The target is a fumarylacetoacetase-like C-terminal domain-containing protein from Acetobacteraceae.

Target sequence: MLRAAQGIPPMTDTTQQAADILMTVRGGGPQVAGLGAAAPRDEAGAFAIQREVLRRLGTRVGGWKCAAPPGKPTSAAMLDATFLRPGPTRWPVPAGGRIGIETEIAFRLGRSLPGRGTPYALEEIKDAIAACFPVIEMVTSRYVDPAQVSPLEAMADSISHAGLVLGAEVPGWRGLDLARLTVRQTCGGAVQVEQVGGNPSGDPFTPLLWLANHLPGLGMQLEAGQVVTTGSCTGLITVAGGQRVTGGFAGFGEVAVELD

Starting nanobody binder, numbered sequentially: QVQLQESGGGLVQAGGSLRLSCAASGTISGILYMGWYRQAPGKERELVAGIFRVGFLIYADSVKSRFTISRDNAKNTVYLQMNSLKPEDTAVYYCAAIDGANYLENYWGQGTQVTVSS

Modelled complex:
């Protein structure tokens, strides 16, 4: 319990209060129904909460998740650099626990994309990419029921992001039609999803281009070395600890994670 | 380092009341949450009640309306008032805290026995 000092209140703004709540759940405290009065009122507020959580964790922005589905709201969240881990790897899941799994295509940027007077064109974005690879996103909501919170509350919780397992860089990725690769996700050797495409934005370049042009209006930018994951091709599937998950794309690559 | 000391457990007849206390000491400026958990013989540890630094209160369904969590910030102490006790409430009660400084660290007390006789 933080004891208030004379003339210095312990918690005075909604960003700090929202971060308190989300940090508690990240630390193993009980999930919450929502952020209550601390809920963000706009996108800038949601990102302020994300940034404050990362600051308290003592880490940096290692990358982004993003979605720009046609005719639907966009979303984005900053990723904790310490949980961008090369696979194959192990990932802790508490005994009796479960975790969400998504298979995605990600890019690593080779140079920063600062704000400027005109939007970046798609070819400029492609030229900025240093690598492309499959990833498994680890997903854990800090809410009791993430379907019952507002989109801004979901964004404040980093859209349930828990970590990213990075596959090997894919040589010759520029020659592939990334929107039409066949995704395949397995758990315990059993196929969970196998299908052509499935990215909610259609083409993985779409949300990346959107994000690059969106962040400067919020006083941010994509930075060299950051990993950008572009949305689940499998949807969210919850799996138990003690299982081995693979996620990848035909003719592209795959990555594995051992749960527990 | 956070140290938690529970007190107030004991033997009580069904329908009676007990008040548990958990005093936090050490480096406590970063505590985000304190909660009460219990473990009955042969069962897994379960949440009873918790209090977030921001003031959110959480209760297990089985204890709502009968138990009340509160805190005294000047003493760094969290209380669990347990009324209308039932034999099913018999368990070891543990205090836990989550510290938000550096990495999120979980701290547990030694536990205090509550026994409710019929």
């Amino acid at each position: 319990m933080l004891r208030a000092a004379q003339g210095i209140p312990p918690m005075t703004d909604t960003t700090q209060q929202a971060a308190d709540i989300l940090m508690t759940v990240r630390g193993g405290g009980p999930q919450v129904a929502g952020l209550g009065a601390a809920a963000p009122r706009d996108e800038a507020g949601a990102f302020a909460i994300q940034r404050e959580v990362l600051r308290r964790l003592g880490t940096r922005v290692g990358g982004w998740k993003c979605a720009a589905p046609p005719g639907k709201p966009t979303s984005a969240a900053m990723l904790d650099a310490t949980f961008l881990r090369p696979g194959p790897t192990r990932w802790p899941v508490p005994a009796g626990g479960r975790i969400g799994i998504e298979t995605e295509i990600a890019f690593r940027l080779g140079r920063s994309l600062p704000g400027r007077g005109t939007p970046y064109a798609l070819e400029e974005i492609k030229d900025a990419i240093a690598a492309c690879f499959p990833v498994i996103e680890m997903v854990t909501s800090r809410y009791v029921d993430p379907a019952q919170v507002s989109p801004l509350e979901a964004m404040a919780d980093s859209i349930s992001h828990a970590g990213l397992v990075l596959g090997a860089e894919v040589p010759g990725w520029r020659g592939l039609d990334l929107a039409r690769l066949t995704v395949r996700q397995t758990c315990g050797g059993a196929v969970q999803v196998e299908q052509v495409g499935g990215n909610p934005s259609g083409d993985p370049f779409t949300p990346l281009l959107w994000l690059a042009n969106h962040l400067p209006g919020l006083g941010m930018q994509l930075e060299a070395g950051q990993v950008v994951t572009t949305g689940s091709c499998t949807g969210l599937i919850t799996v138990a600890g003690g299982q081995r998950v693979t996620g990848g794309f035909a003719g592209f690559g795959e990555v594995a994670v051992e749960l527990d | 380092q956070v140290q938690l000391q529970e007190s107030g457990g004991g033997l009580v007849q069904a329908g009676g009341s007990l008040r548990l206390s958990c005093a936090a000491s050490g480096t406590i400026s970063g505590i985000l949450y304190m909660g009460w958990y219990r473990q009955a013989p042969g069962k897994e540890r379960e949440l009873v009640a918790g209090i977030f630094r921001v003031g959110f209160l959480i209760y297990a369904d089985s204890v709502k309306s009968r138990f009340t969590i509160s805190r005294d910030n000047a003493k760094n102490t969290v209380y669990l008032q347990m009324n209308s006790l039932k034999p099913e409430d018999t368990a070891v009660y543990y205090c836990a805290a989550i510290d938000g400084a550096n990495y999120l660290e979980n701290y547990w007390g030694q536990g205090t026995q509550v026994t409710v006789s019929s």

All structures and changes in binding described here come from prediction, not measurement.

## Design 1

Problem: How do the binder mutations L32Y in CDR1 and N102Q in CDR3 affect the starting design?

Solution: They are predicted to be severely damaging, with no reliable pose. Originally, L32 rests against target helix residues M23 and T24, while N102 has no steady contact. Tyrosine may be too bulky there, though neither mutation is tested alone.

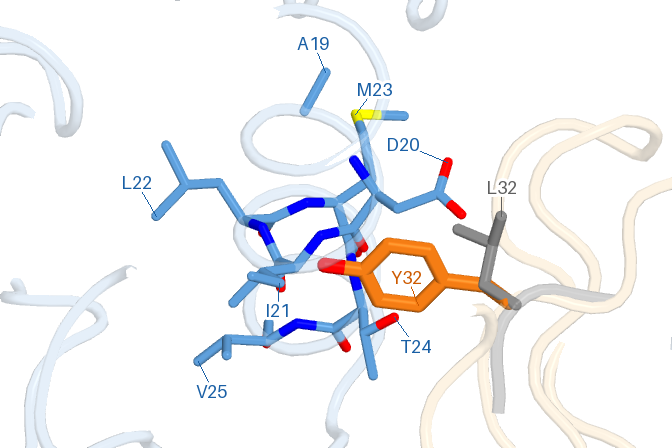
L32Y overlaid on the earlier pose near target M23 and T24, with the old side chain gray, the new one orange and target residues blue. In every panel, a dashed line is a polar contact in that particular model; the text follows the consensus of the predictions, so the two can differ.

## Design 2

Problem: What follows from F56I in CDR2 and I98F in CDR3?

Solution: Heavy damage is predicted. I56 keeps phenylalanine's contact with target I21 but loses L35. F98 still meets target G27 and G28, trading T24 for G29. The pose shifts, and binder L104 leaves target R26 and G27, perhaps because the new ring crowds this glycine-rich stretch.

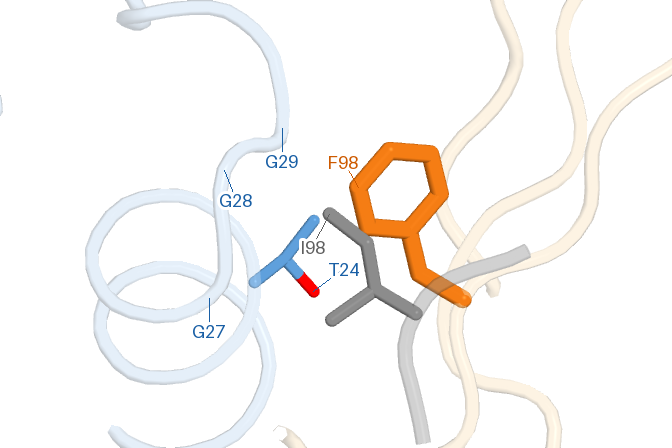
I98F beside target T24, G27, G28 and G29.

## Design 3

Problem: How does the binder fare with F52Y in CDR2 and L104M in CDR3?

Solution: The pair is predicted to be very damaging, and the complex cannot be modelled confidently. F52 ordinarily lies against target I21, T24, P30 and V32, a largely nonpolar patch that may disfavor a hydroxyl. Replacing L104, which covers target M23, R26 and G27, could also contribute.

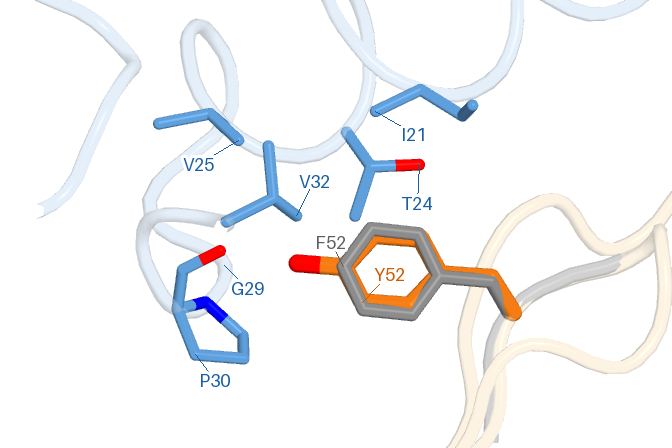
F52Y overlaid on the earlier pose near target I21, T24, P30 and V32.

## Design 4

Problem: What do F56L and I58V, both in CDR2, accomplish?

Solution: They are predicted to be advantageous, and this becomes the best design so far. Position 56 exchanges target I21 and L35 for V32, while the shorter V58 still touches target P30. Smaller hydrophobic side chains may fit more comfortably against this target loop, but the credit belongs to the pair.

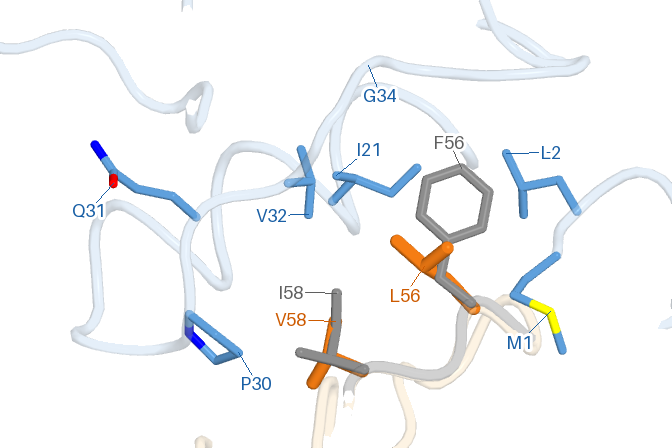
F56L and I58V near target I21, P30 and V32.

## Design 5

Problem: What happens when CDR1 takes L32H and Y33T?

Solution: Binding is predicted to suffer severe damage, and no dependable pose emerges. In the best design so far, L32 touches target M23, and Y33 spans target T24 and P30. Histidine is a more polar partner for methionine, and threonine is probably too short to replace the ring.

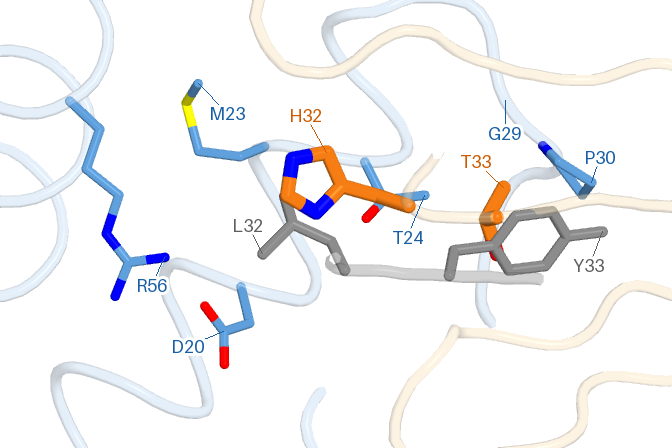
L32H and Y33T near target M23, T24 and P30.

## Design 6

Problem: How does F52Y fare alongside G55F in CDR2?

Solution: This combination is predicted to be highly damaging, leaving the pose uncertain. Tyrosine again brings a hydroxyl to the target patch around I21 and V32. Binder G55 has no steady contact, but glycine's flexibility may help the loop turn.

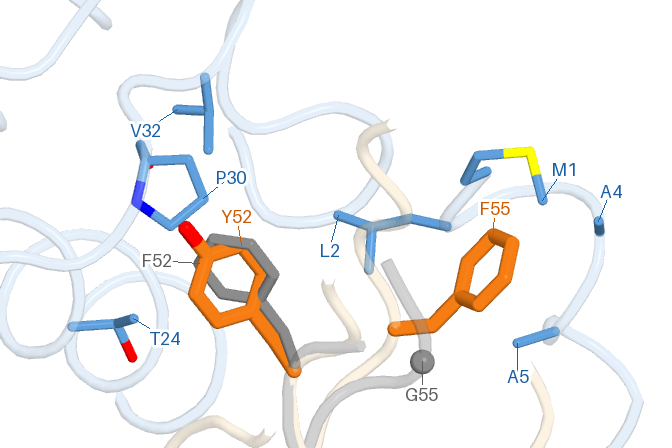
F52Y and G55F overlaid on the earlier pose near target M1, L2, P30 and V32.

## Design 7

Problem: What is the effect of F52Y with L56M?

Solution: Major damage is predicted. Y52 retains target I21, T24 and V32, but hydrogen-bonds to the P30 backbone instead of packing against that residue. M56 adds target I21 and L35 to its V32 contact. The pose shifts, and binder Y103 reaches target M23, G27 and L57 as L104 loses its contacts. The additions apparently do not make up for the rearrangement.

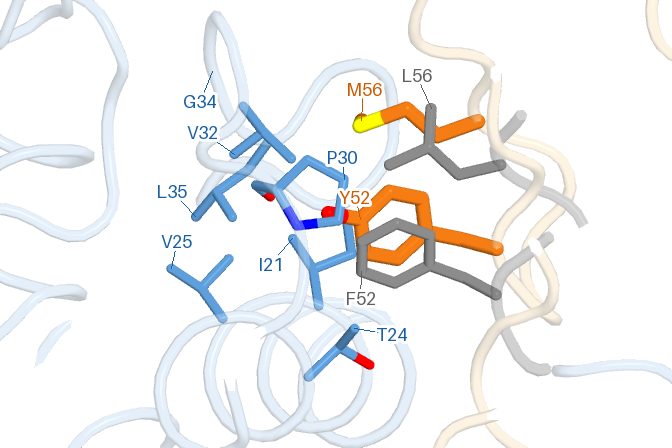
F52Y and L56M among target I21, T24, P30, V32 and L35.

## Design 8

Problem: How does binding respond to F52T and R53K in CDR2?

Solution: The mutations are predicted to be strongly damaging, with no trustworthy pose. Threonine probably covers little of the patch beneath F52. Binder R53 forms a salt bridge with target D20, close to the like-charged target R56; lysine preserves the charge but may miss that geometry.

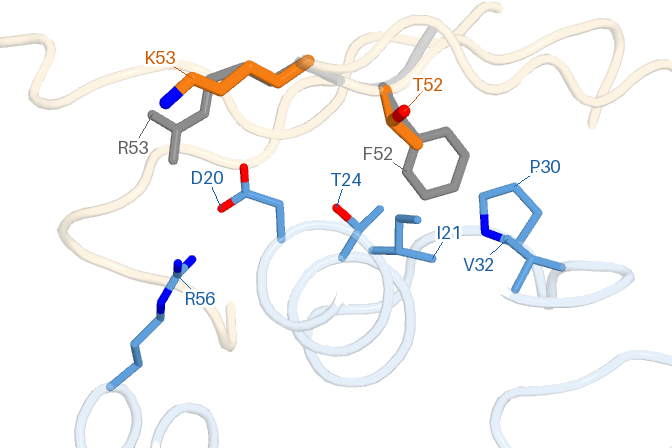
F52T and R53K near target D20, I21, T24 and R56.

## Design 9

Problem: What comes of Y103R and E105R in CDR3?

Solution: The pair is predicted to be advantageous and is carried forward, with L56 and V58, in the new best design so far. Neither position touches the target steadily before or after, so contacts do not explain the gain. Added positive charge or altered loop shape might matter.

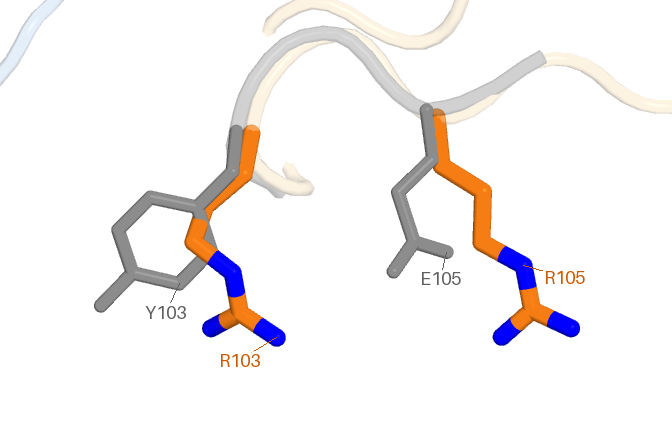
Y103R and E105R, with no target residue close enough to draw.

## Design 10

Problem: What results from combining F52W and I98T?

Solution: The prediction is severe damage, without a credible pose. Tryptophan may overfill the space F52 occupies between target I21 and P30. Threonine also puts a smaller, polar group where binder I98 meets target G27.

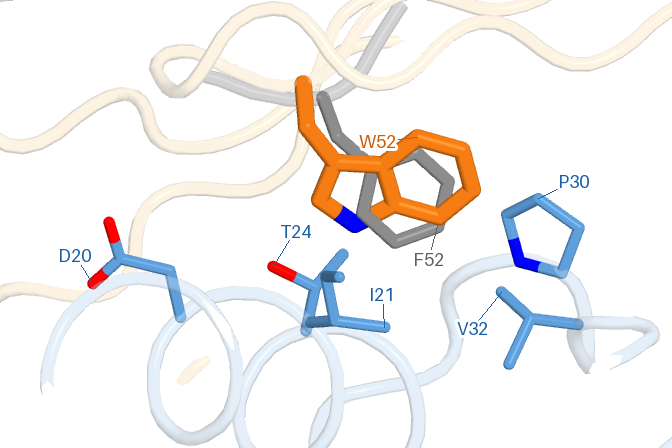
F52W near target I21, T24, P30 and V32.

## Design 11

Problem: How do F52M and L56V compare with the best design so far?

Solution: They are predicted to be tolerated, leaving binding about the same, and are not kept. M52 holds target I21, T24 and V32 but loses P30, while position 56 switches from target V32 to I21. Flexible, nonpolar methionine seems able to do much of phenylalanine's job.

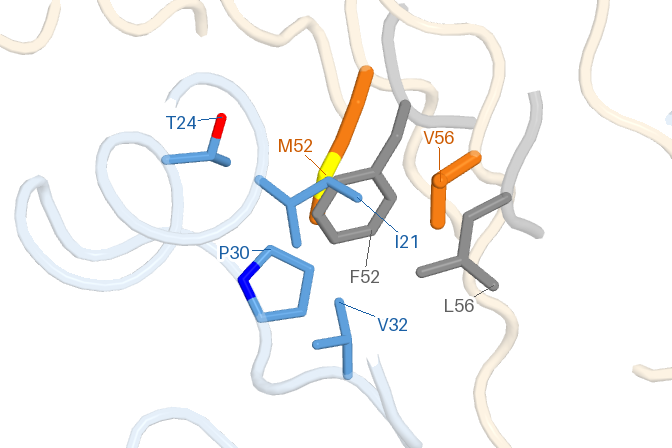
F52M and L56V beside target I21, T24, P30 and V32.

## Design 12

Problem: What do R53K and V58L do in CDR2?

Solution: This design is predicted to be damaging. The pose moves, and K53 only grazes target D20, where arginine makes a salt bridge. L58 still contacts target P30. Losing the bridge is a plausible cause, although the larger leucine may contribute.

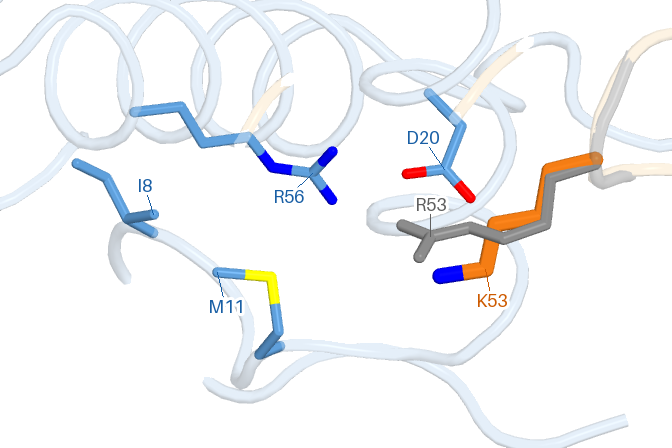
R53K near target D20 and R56.

## Design 13

Problem: How does the binder respond to F52G and R53Y?

Solution: Together they are predicted to be extremely damaging, and the binder cannot be placed reliably. Glycine offers no side chain to the target's nonpolar patch, and uncharged tyrosine cannot form the salt bridge to target D20.

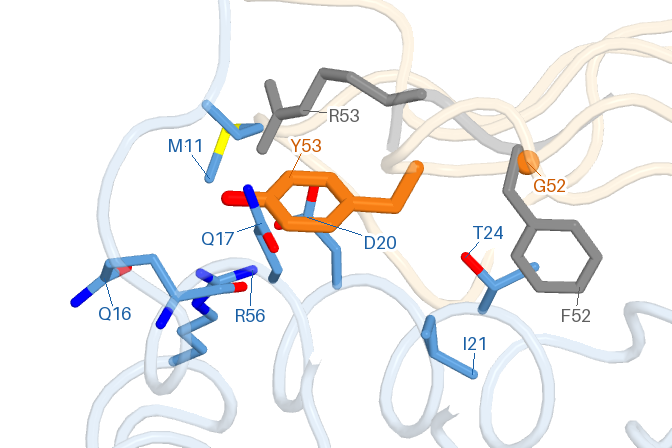
F52G and R53Y overlaid on the earlier pose near target D20, I21 and T24.

## Design 14

Problem: What is the outcome of L32V in CDR1 with V54I in CDR2?

Solution: The change is predicted to be damaging. Binder position 32 leaves target M23 for D20 and T24, while I54 retains valine's contacts with target Q17, D20 and I21. Binder I98 gains target T24, and the backbones of binder G100 and R103 form hydrogen bonds with target R56. Losing the hydrophobic M23 contact may outweigh these gains.

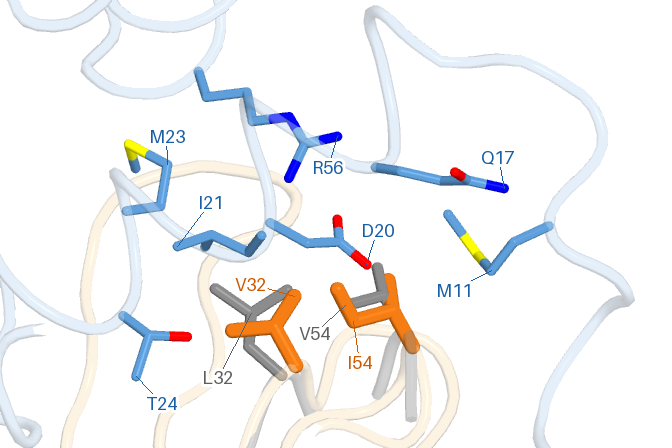
V54I and L32V near target Q17, D20, I21, M23 and T24.

## Design 15

Problem: What happens with L32H and I98N?

Solution: Substantial damage is predicted. H32 touches target D20 instead of M23. N98 meets target T24 and replaces isoleucine's packing on G27 with a hydrogen bond to its backbone. The pose shifts and binder L104 loses target M23 and R26, suggesting that these polar replacements poorly support the hydrophobic contacts.

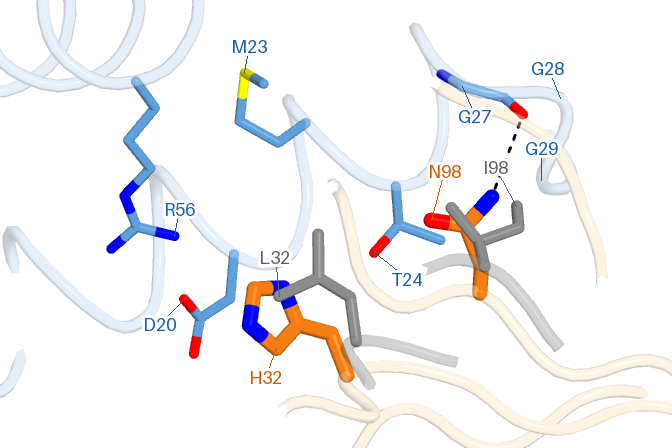
I98N and L32H near target D20, M23, T24 and G27.

## What the target wants

Design 9 is the best overall, carrying F56L, I58V, Y103R and E105R. It has a confidently modelled interface and is predicted to bind far better than the start.

Final sequence: QVQLQESGGGLVQAGGSLRLSCAASGTISGILYMGWYRQAPGKERELVAGIFRVGLLVYADSVKSRFTISRDNAKNTVYLQMNSLKPEDTAVYYCAAIDGANRLRNYWGQGTQVTVSS

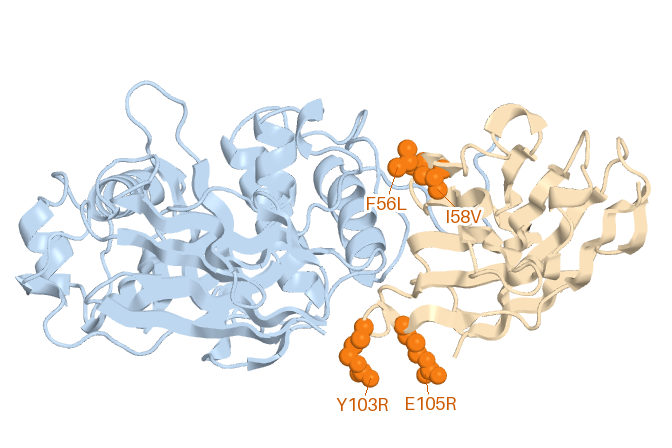
The final complex, with the target pale blue, the binder pale orange and side chains that differ from the start as orange spheres.

The predictions favor hydrophobic coverage of the target helix around I21, M23 and T24 and the following loop through V32. Binder position 52 appears central and suits phenylalanine, with methionine tolerated alongside V56. Arginine at 53 supplies the salt bridge to target D20, while binder V54 rests on the same helix.

On the target loop, binder L56 meets V32, and binder V58, Y33 and framework L47 meet P30. Binder L32 and L104 cover target M23, while binder I98 packs against target G27 and N106 hydrogen-bonds to its backbone. Arginines at 103 and 105 are favored together, without steady contacts.

Because mutations come in pairs, individual preferences remain inferences. The predictions argue against polar, tiny or oversized side chains at 52, replacing R53 or L32, and polar or aromatic residues at 98. They also discourage trading established packing for new hydrogen bonds.